# A nanobody against a bacterial integron cassette protein

The target is a bacterial integron cassette protein, or possibly one domain of it.

Target sequence: MKSSKPGEATSVSVENITPFGIWLYVKDKEYFLNYKDYPYFKDQTLNAIQNVQLLHGFHLYWPELDVDLEIDNLENPEKYPLKYNKQ

Starting nanobody: QVQLVESGGGLVQAGDSLTLSCAASGRSISDYDTGWFRQHPGKEREFVASIRRVLGRIYYADSVKGRFTISRDDVKNMVYLQMNSLKPEDTAVYYCAARGYGQGALDVDDVDYWGQGTQVTVSS

The target's site includes strand residues L55, F58, H59, Y61 and D66 to E70, with helical residues Y40, N73 and P81 to Y84. Numbering runs sequentially along each chain and follows no antibody scheme.

All structures and outcomes here are computed by a structural model, so they are plausible but untested by experiment. Each step edits the incumbent, the best design so far, and is compared with it. The first incumbent is the starting nanobody, which has no reliably modelled position on the target.

## Across CDR2 and CDR3

Which word fits the predicted binding of V54L/G102H/G104K: stronger or weaker? Weaker. The edits enlarge a hydrophobic side chain in CDR2 and replace two flexible CDR3 glycines with bulky, polar residues. Neither design docks convincingly, so there are no contacts to explain the difference.

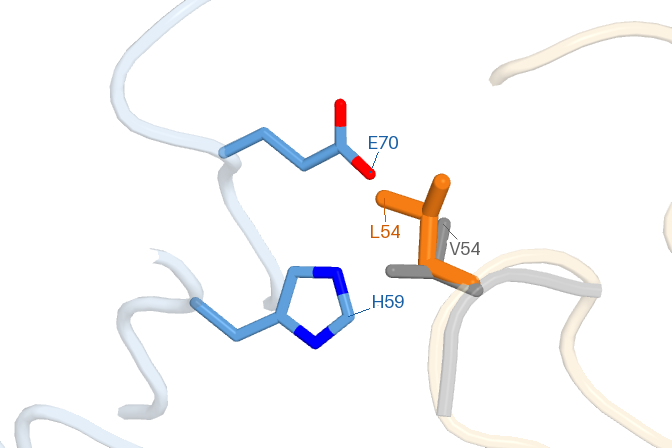
V54L near target H59 and E70, with the old binder laid onto the new pose; the old side chain is gray, the new one orange and the target's residues blue. Here and below, any dashes link polar atoms that lie close in one sampled model; the discussion ignores those that don't recur across predictions.

Is G102N/D112E likely to strengthen binding? No, it probably weakens it. Both edits lie in CDR3, where one adds an amide side chain and the other lengthens an acid. The binder's placement remains uncertain, leaving the cause open.

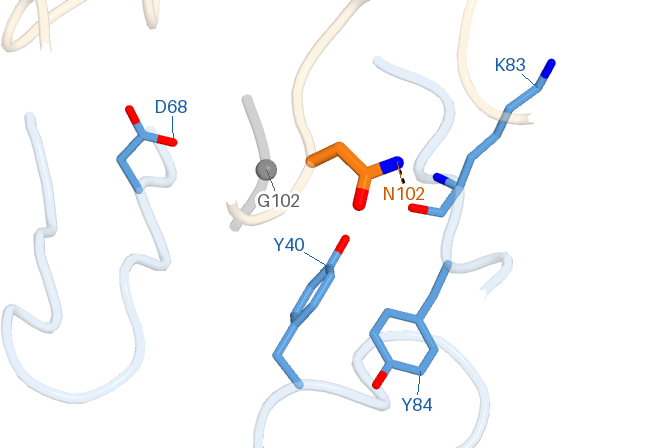
G102N with target Y40, D68, K83 and Y84.

Does R53Y/G100R/Q103A tend to improve or spoil binding in the model? It tends to spoil it. CDR2 trades a positive charge for an aromatic ring, while CDR3 gains an arginine and loses an amide. With no trustworthy complex, the loss cannot be traced to any one edit.

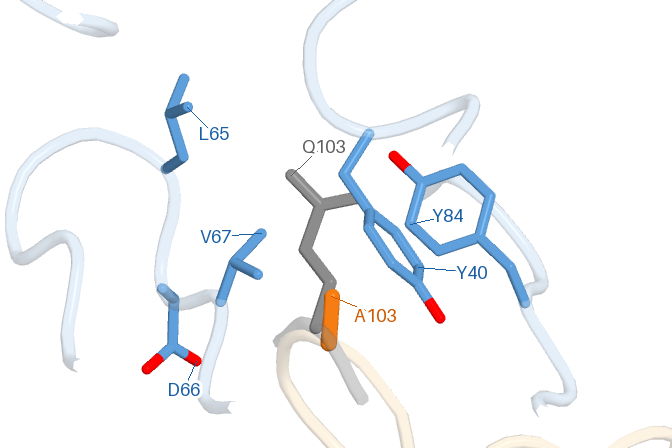
Q103A with target Y40, L65, D66, V67 and Y84.

Is the nanobody expected to bind worse after R53L/G104A than the incumbent does? Yes, worse. Leucine removes a CDR2 charge, and alanine restricts the CDR3 backbone more than glycine does. Again there is no settled arrangement from which to read a reason.

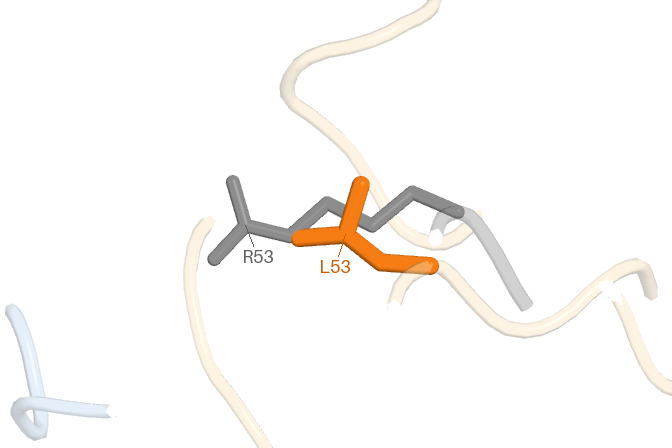
R53L with the old binder laid onto the new pose and no target residue close enough to draw.

Any predicted binding benefit from L55N/Y101R/D110N? None; the set is a liability. It makes a hydrophobic CDR2 position polar and shifts CDR3 toward positive charge at the cost of an aromatic ring. The model still cannot place the binder, and the starting design remains the incumbent.

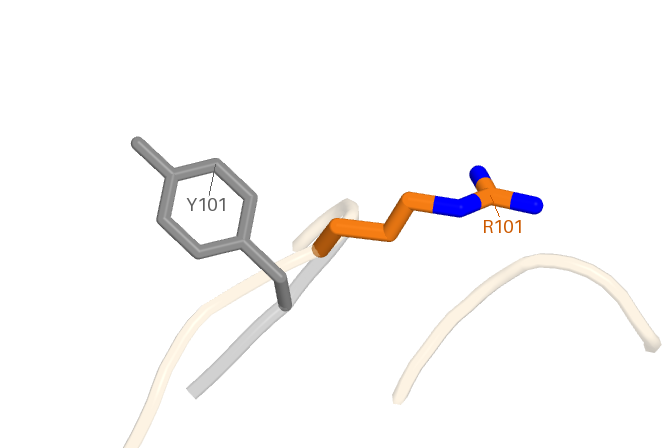
Y101R with the old binder laid onto the new pose and no target residue within drawing range.

Does L55R/R57K/Y101F weaken predicted binding? No, it strengthens it, and all three edits are carried forward. The binder now takes up a well-defined position.

In CDR2, R55 lies against target L55 and Y61, hydrogen bonds to Y61 and forms salt bridges with D66 and D68. Arginine suits this spot because its long stem can cover hydrophobic surface while its charged tip reaches the acids. Binder K57 only grazes target D66.

In CDR3, F101 nestles among target Y38, Y40, L69, N73, Y80 and K83, and its backbone hydrogen bonds to K83. A ring without a hydroxyl plausibly suits these largely hydrophobic surroundings. R55 and F101 look the likeliest contributors, but neither is tested alone.

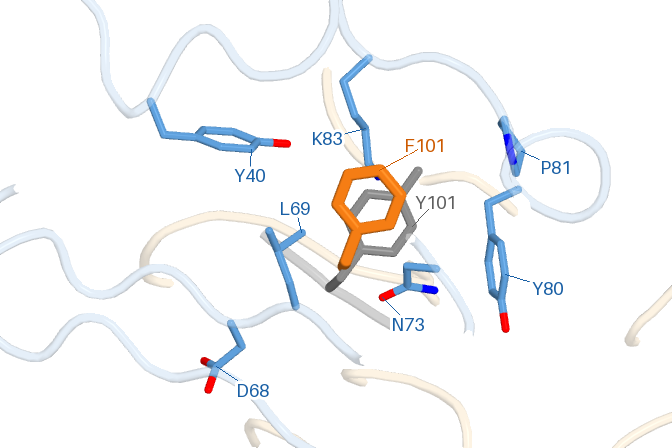
Y101F with target Y40, D68, L69, N73, Y80, P81 and K83.

## CDR3 and its neighbors along the target's acidic strand

Is the R27K/G104S/D110S variant modelled as a stronger or a weaker binder? Weaker. In CDR1, R27 brushes target Y80, whereas lysine makes no lasting contact. In CDR3, S104 preserves the glycine's backbone hydrogen bond with the backbone of target D66, but S110 loses the aspartate's backbone bond to target K83.

Backbone bonds from binder F101 to target K83 and from binder V111 to target K86 also disappear. This suggests that CDR3 loosens its hold on the end of the target chain.

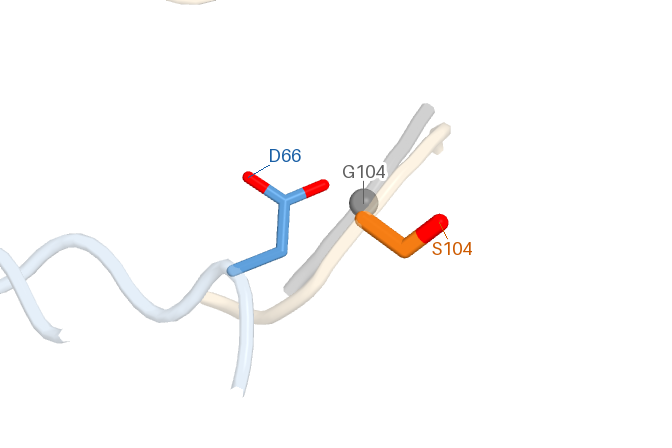
G104S beside target D66.

Is R52Y/G102L/D109R likely to strengthen binding? No, it probably weakens it greatly, and the model can no longer place the binder. In the incumbent, CDR2's R52 forms salt bridges with target D66 and D68 and hydrogen bonds to the D66 backbone. Tyrosine cannot supply that charge pairing.

Binder G102 bonds backbone to backbone with target D68, a close approach that leucine may obstruct. Binder D109 has only a glancing contact with target K86, though arginine there would bring like charges together.

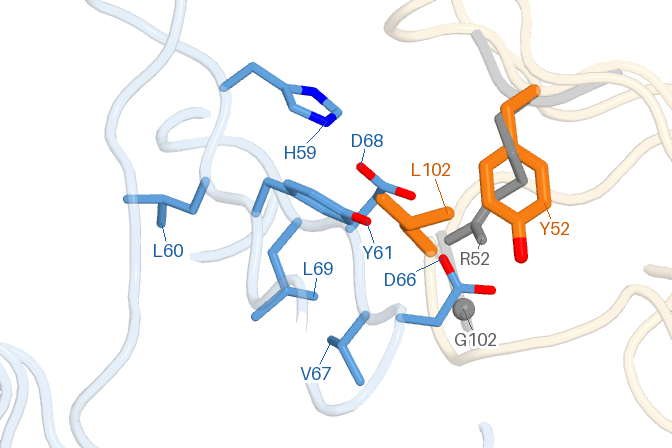
G102L and R52Y laid onto the earlier design's pose, near target H59, Y61 and D66 to L69.

Would F101D/G102E tend to improve or spoil modelled binding? It tends to spoil it badly, leaving no dependable docked structure. Aspartate replaces the CDR3 ring that sits among the target's tyrosines and L69, and burying a charge there is probably costly. Glutamate at binder position 102 also brings an acid close to target D68.

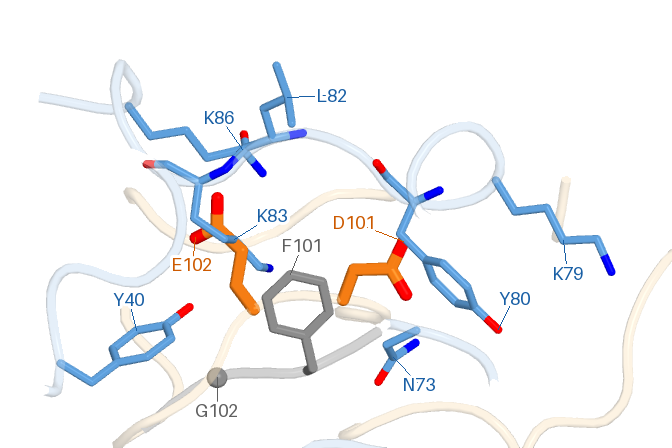
F101D and G102E laid onto the earlier design's pose, with target Y40, N73, Y80, L82 and K83 among the neighbors.

Is F101M/G102N/V111I predicted to bind worse than the incumbent? Yes, far worse, and its position on the target becomes uncertain. Methionine is hydrophobic but lacks the flat, rigid face of F101, while asparagine may crowd the spot where G102 meets target D68. Binder V111 reaches target K86 through its backbone, which isoleucine could in principle also do. Because the three CDR3 edits come together, methionine cannot be judged separately.

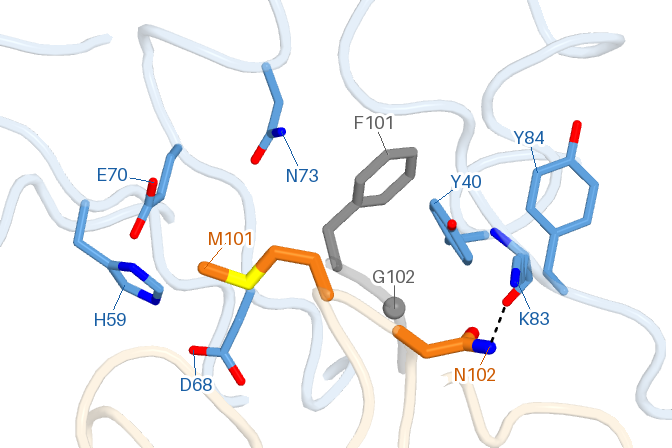
F101M and G102N with target Y40, D68, E70, N73, K83 and Y84.

Does the model find any binding benefit in R55L/Q103R? None; it is a severe liability, and no convincing complex remains. Leucine cannot reproduce R55's salt bridges with target D66 and D68 or its hydrogen bond to Y61. In CDR3, Q103 rests on target Y40 and V67 and hydrogen bonds to the L65 backbone, a fit that a longer, charged arginine may upset. F101 is still present, so that ring alone appears insufficient to hold the interface.

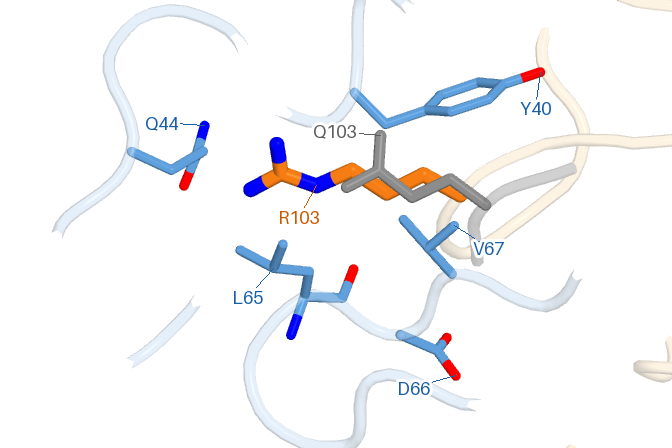
Q103R with target Y40, Q44, L65, D66 and V67.

## CDR2 and the middle of CDR3

Is R53K/I58T expected to weaken binding? No, it is expected to strengthen it, and both CDR2 edits join the incumbent. R53 lies against target E70, forms a salt bridge with it and hydrogen bonds to N73. K53 keeps the E70 contacts, gives up the N73 bond and gains packing against target H59. Binder position 58 has no persistent contact as either isoleucine or threonine.

Elsewhere, binder F101 stops packing against target K83, and binder V111 loses its backbone bond to target K86. The slimmer lysine may fit better between H59 and E70, but these mixed changes do not clearly explain the gain.

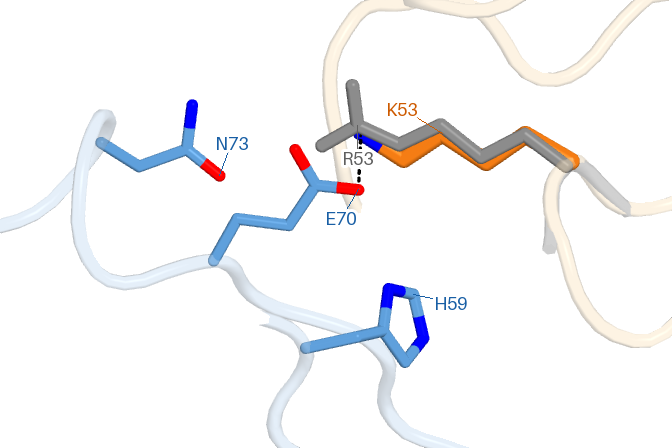
R53K with target H59, E70 and N73.

Stronger or weaker: which describes the predicted binding of R55N/F101Y? Much weaker. N55 retains a hydrogen bond to target Y61 but loses the arginine's packing and its salt bridges with D66 and D68. Y101 still touches target L69, N73 and Y80 and gains contact with K83, while leaving Y38, Y40 and L82.

Binder K53 now pairs with target D68, but binder D33 also comes near that acid, and binder R52 no longer packs against it. Poorer charge matching around D68 is a plausible cause, although the added hydroxyl on Y101 may contribute.

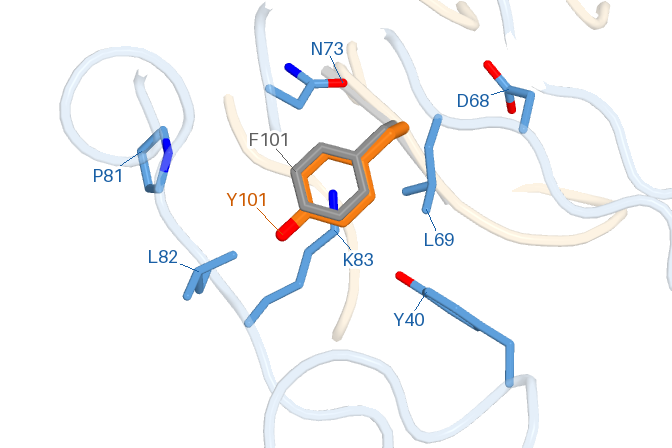
F101Y with target Y40, D68, L69, N73, P81, L82 and K83.

Is G102R/D110S likely to strengthen binding? No, it probably weakens it sharply, and the binder has no clear placement. D110 makes only slight contact with target K83 in this incumbent, which points suspicion toward the loss of G102. Arginine might seem a good partner for target D68, but the existing bond joins the two backbones, and there may be no room for a side chain.

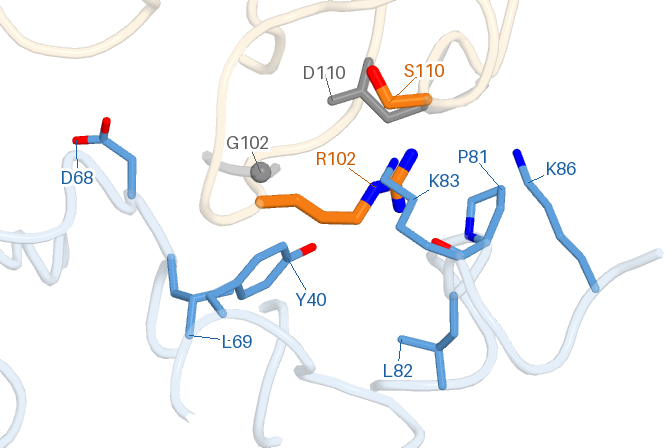
G102R and D110S laid onto the earlier design's pose, near target Y40, D68, L69, K83 and K86.

In the model, does Y59R/G102D tend to improve or spoil binding? It tends to spoil it severely, and the docking becomes unreliable. The edits remove CDR2's Y59, which hydrogen bonds to target D66, and put an acid at the CDR3 position that pairs with target D68.

Hydrophobic, polar, positive and negative replacements for G102 have all appeared in losing variants. That pattern suggests a need for glycine's small size or backbone freedom, though other edits accompany every case.

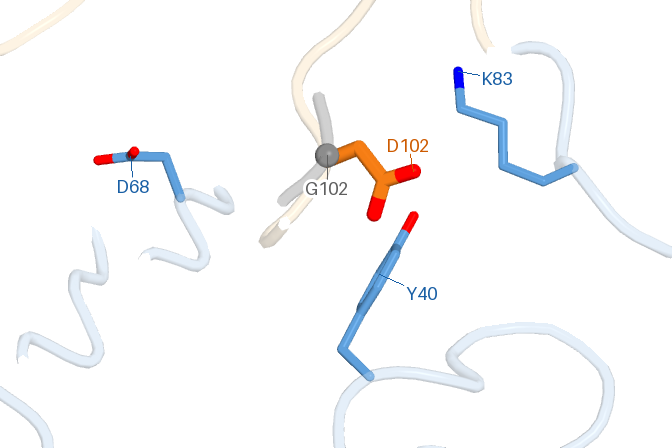
G102D laid onto the earlier design's pose, with target Y40, D68 and K83.

## CDR3 beside the target's Y80 and K83

Is the nanobody predicted to be a worse binder after G100D/D107T than the incumbent is? No, it is predicted to bind far better, and both CDR3 edits are kept. G100 has no stable contact, whereas D100 packs against target Y80 and K83. The nearby lysine may welcome an acid, although the model shows no salt bridge between them. Binder position 107 makes no regular contact before or after.

Binder F101 trades target Y38 and Y40 for K83 and Y84, and binder D112 moves from target P81 to L82. The gain may come from CDR3 settling more snugly against this helical stretch, but an indirect effect of T107 cannot be excluded.

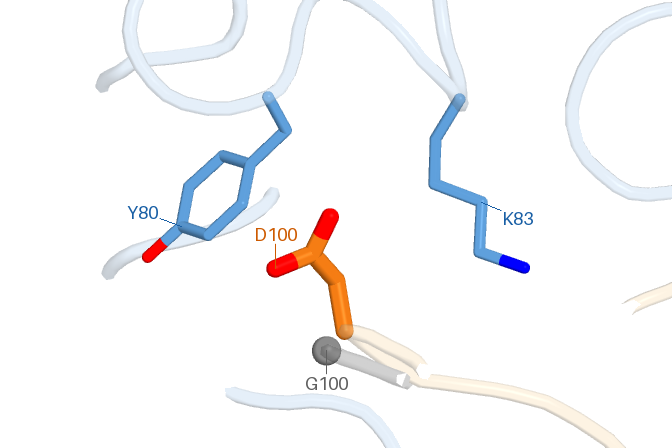
G100D with target Y80 and K83.

Is any binding benefit predicted from R55G/D100R/F101Y? None; the combination is a major liability. G55 loses all the arginine's contacts with target L55, Y61, D66 and D68. R100 forms a salt bridge with target E70 in place of the aspartate's packing on Y80 and K83, and binder K53 switches from E70 to D68.

Y101 gains contact with target D68 and a hydrogen bond to the P81 backbone, but loses Y84 and the backbone bond to K83. As with R55N/F101Y, binder D33 ends up close to target D68. The new bonds apparently cannot make up for the disrupted charge network and lost packing.

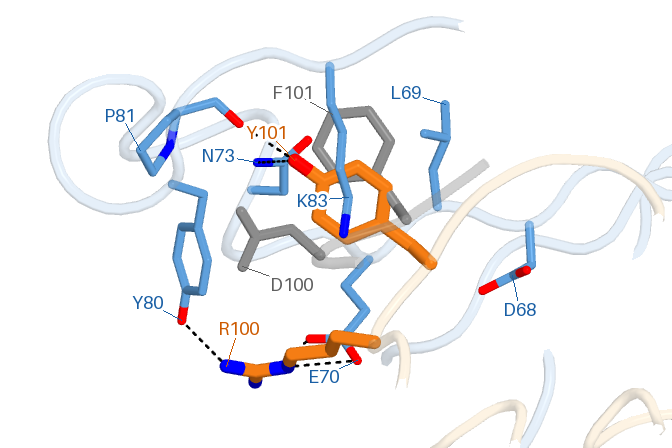
F101Y and D100R with target D68, L69, E70, N73, Y80, P81 and K83.

## The interface as a whole

The best design carries R53K/L55R/R57K/I58T/G100D/Y101F/D107T. It has a confidently modelled interface and is predicted to bind far better than the starting nanobody.

Final nanobody: QVQLVESGGGLVQAGDSLTLSCAASGRSISDYDTGWFRQHPGKEREFVASIRKVRGKTYYADSVKGRFTISRDDVKNMVYLQMNSLKPEDTAVYYCAARDFGQGALTVDDVDYWGQGTQVTVSS

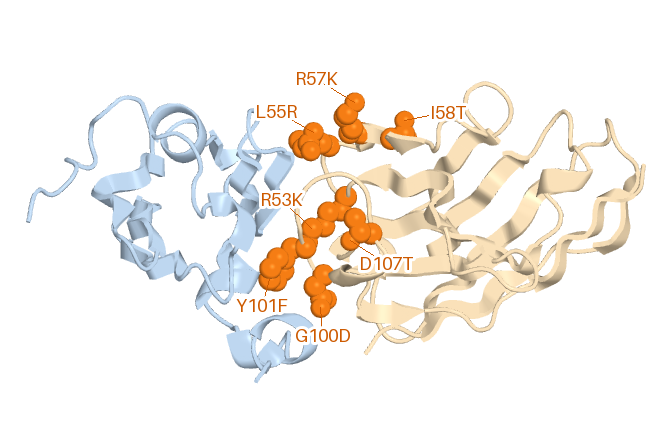
The final complex, with the target pale blue, the binder pale orange and side chains that differ from the start as orange spheres.

What does this target want from a binder? Along its acidic strand, the predictions favor long, positive side chains from CDR2: R52 and R55 for target D66 and D68, and K53 for target E70. Binder Y59 adds a hydrogen bond to target D66, and binder V54 covers target F58 and H59.

In CDR3, they favor glycines at 102 and 104, whose backbones pair with target D68 and D66. Between them, Q103 supplies a neutral amide that rests on target Y40 and V67. Phenylalanine is the preferred residue at binder position 101, against target L69, N73, K83 and Y84. Binder D100, D110 and D112 gather around target K83, with D112 forming a salt bridge, and binder Y113 covers target L82.

The predictions argue against removing the positive charges at binder positions 52, 53 and 55, adding a side chain at 102, replacing the phenylalanine at 101 or bringing acids near target D68. Since every step combines edits, these preferences are inferences from groups of changes.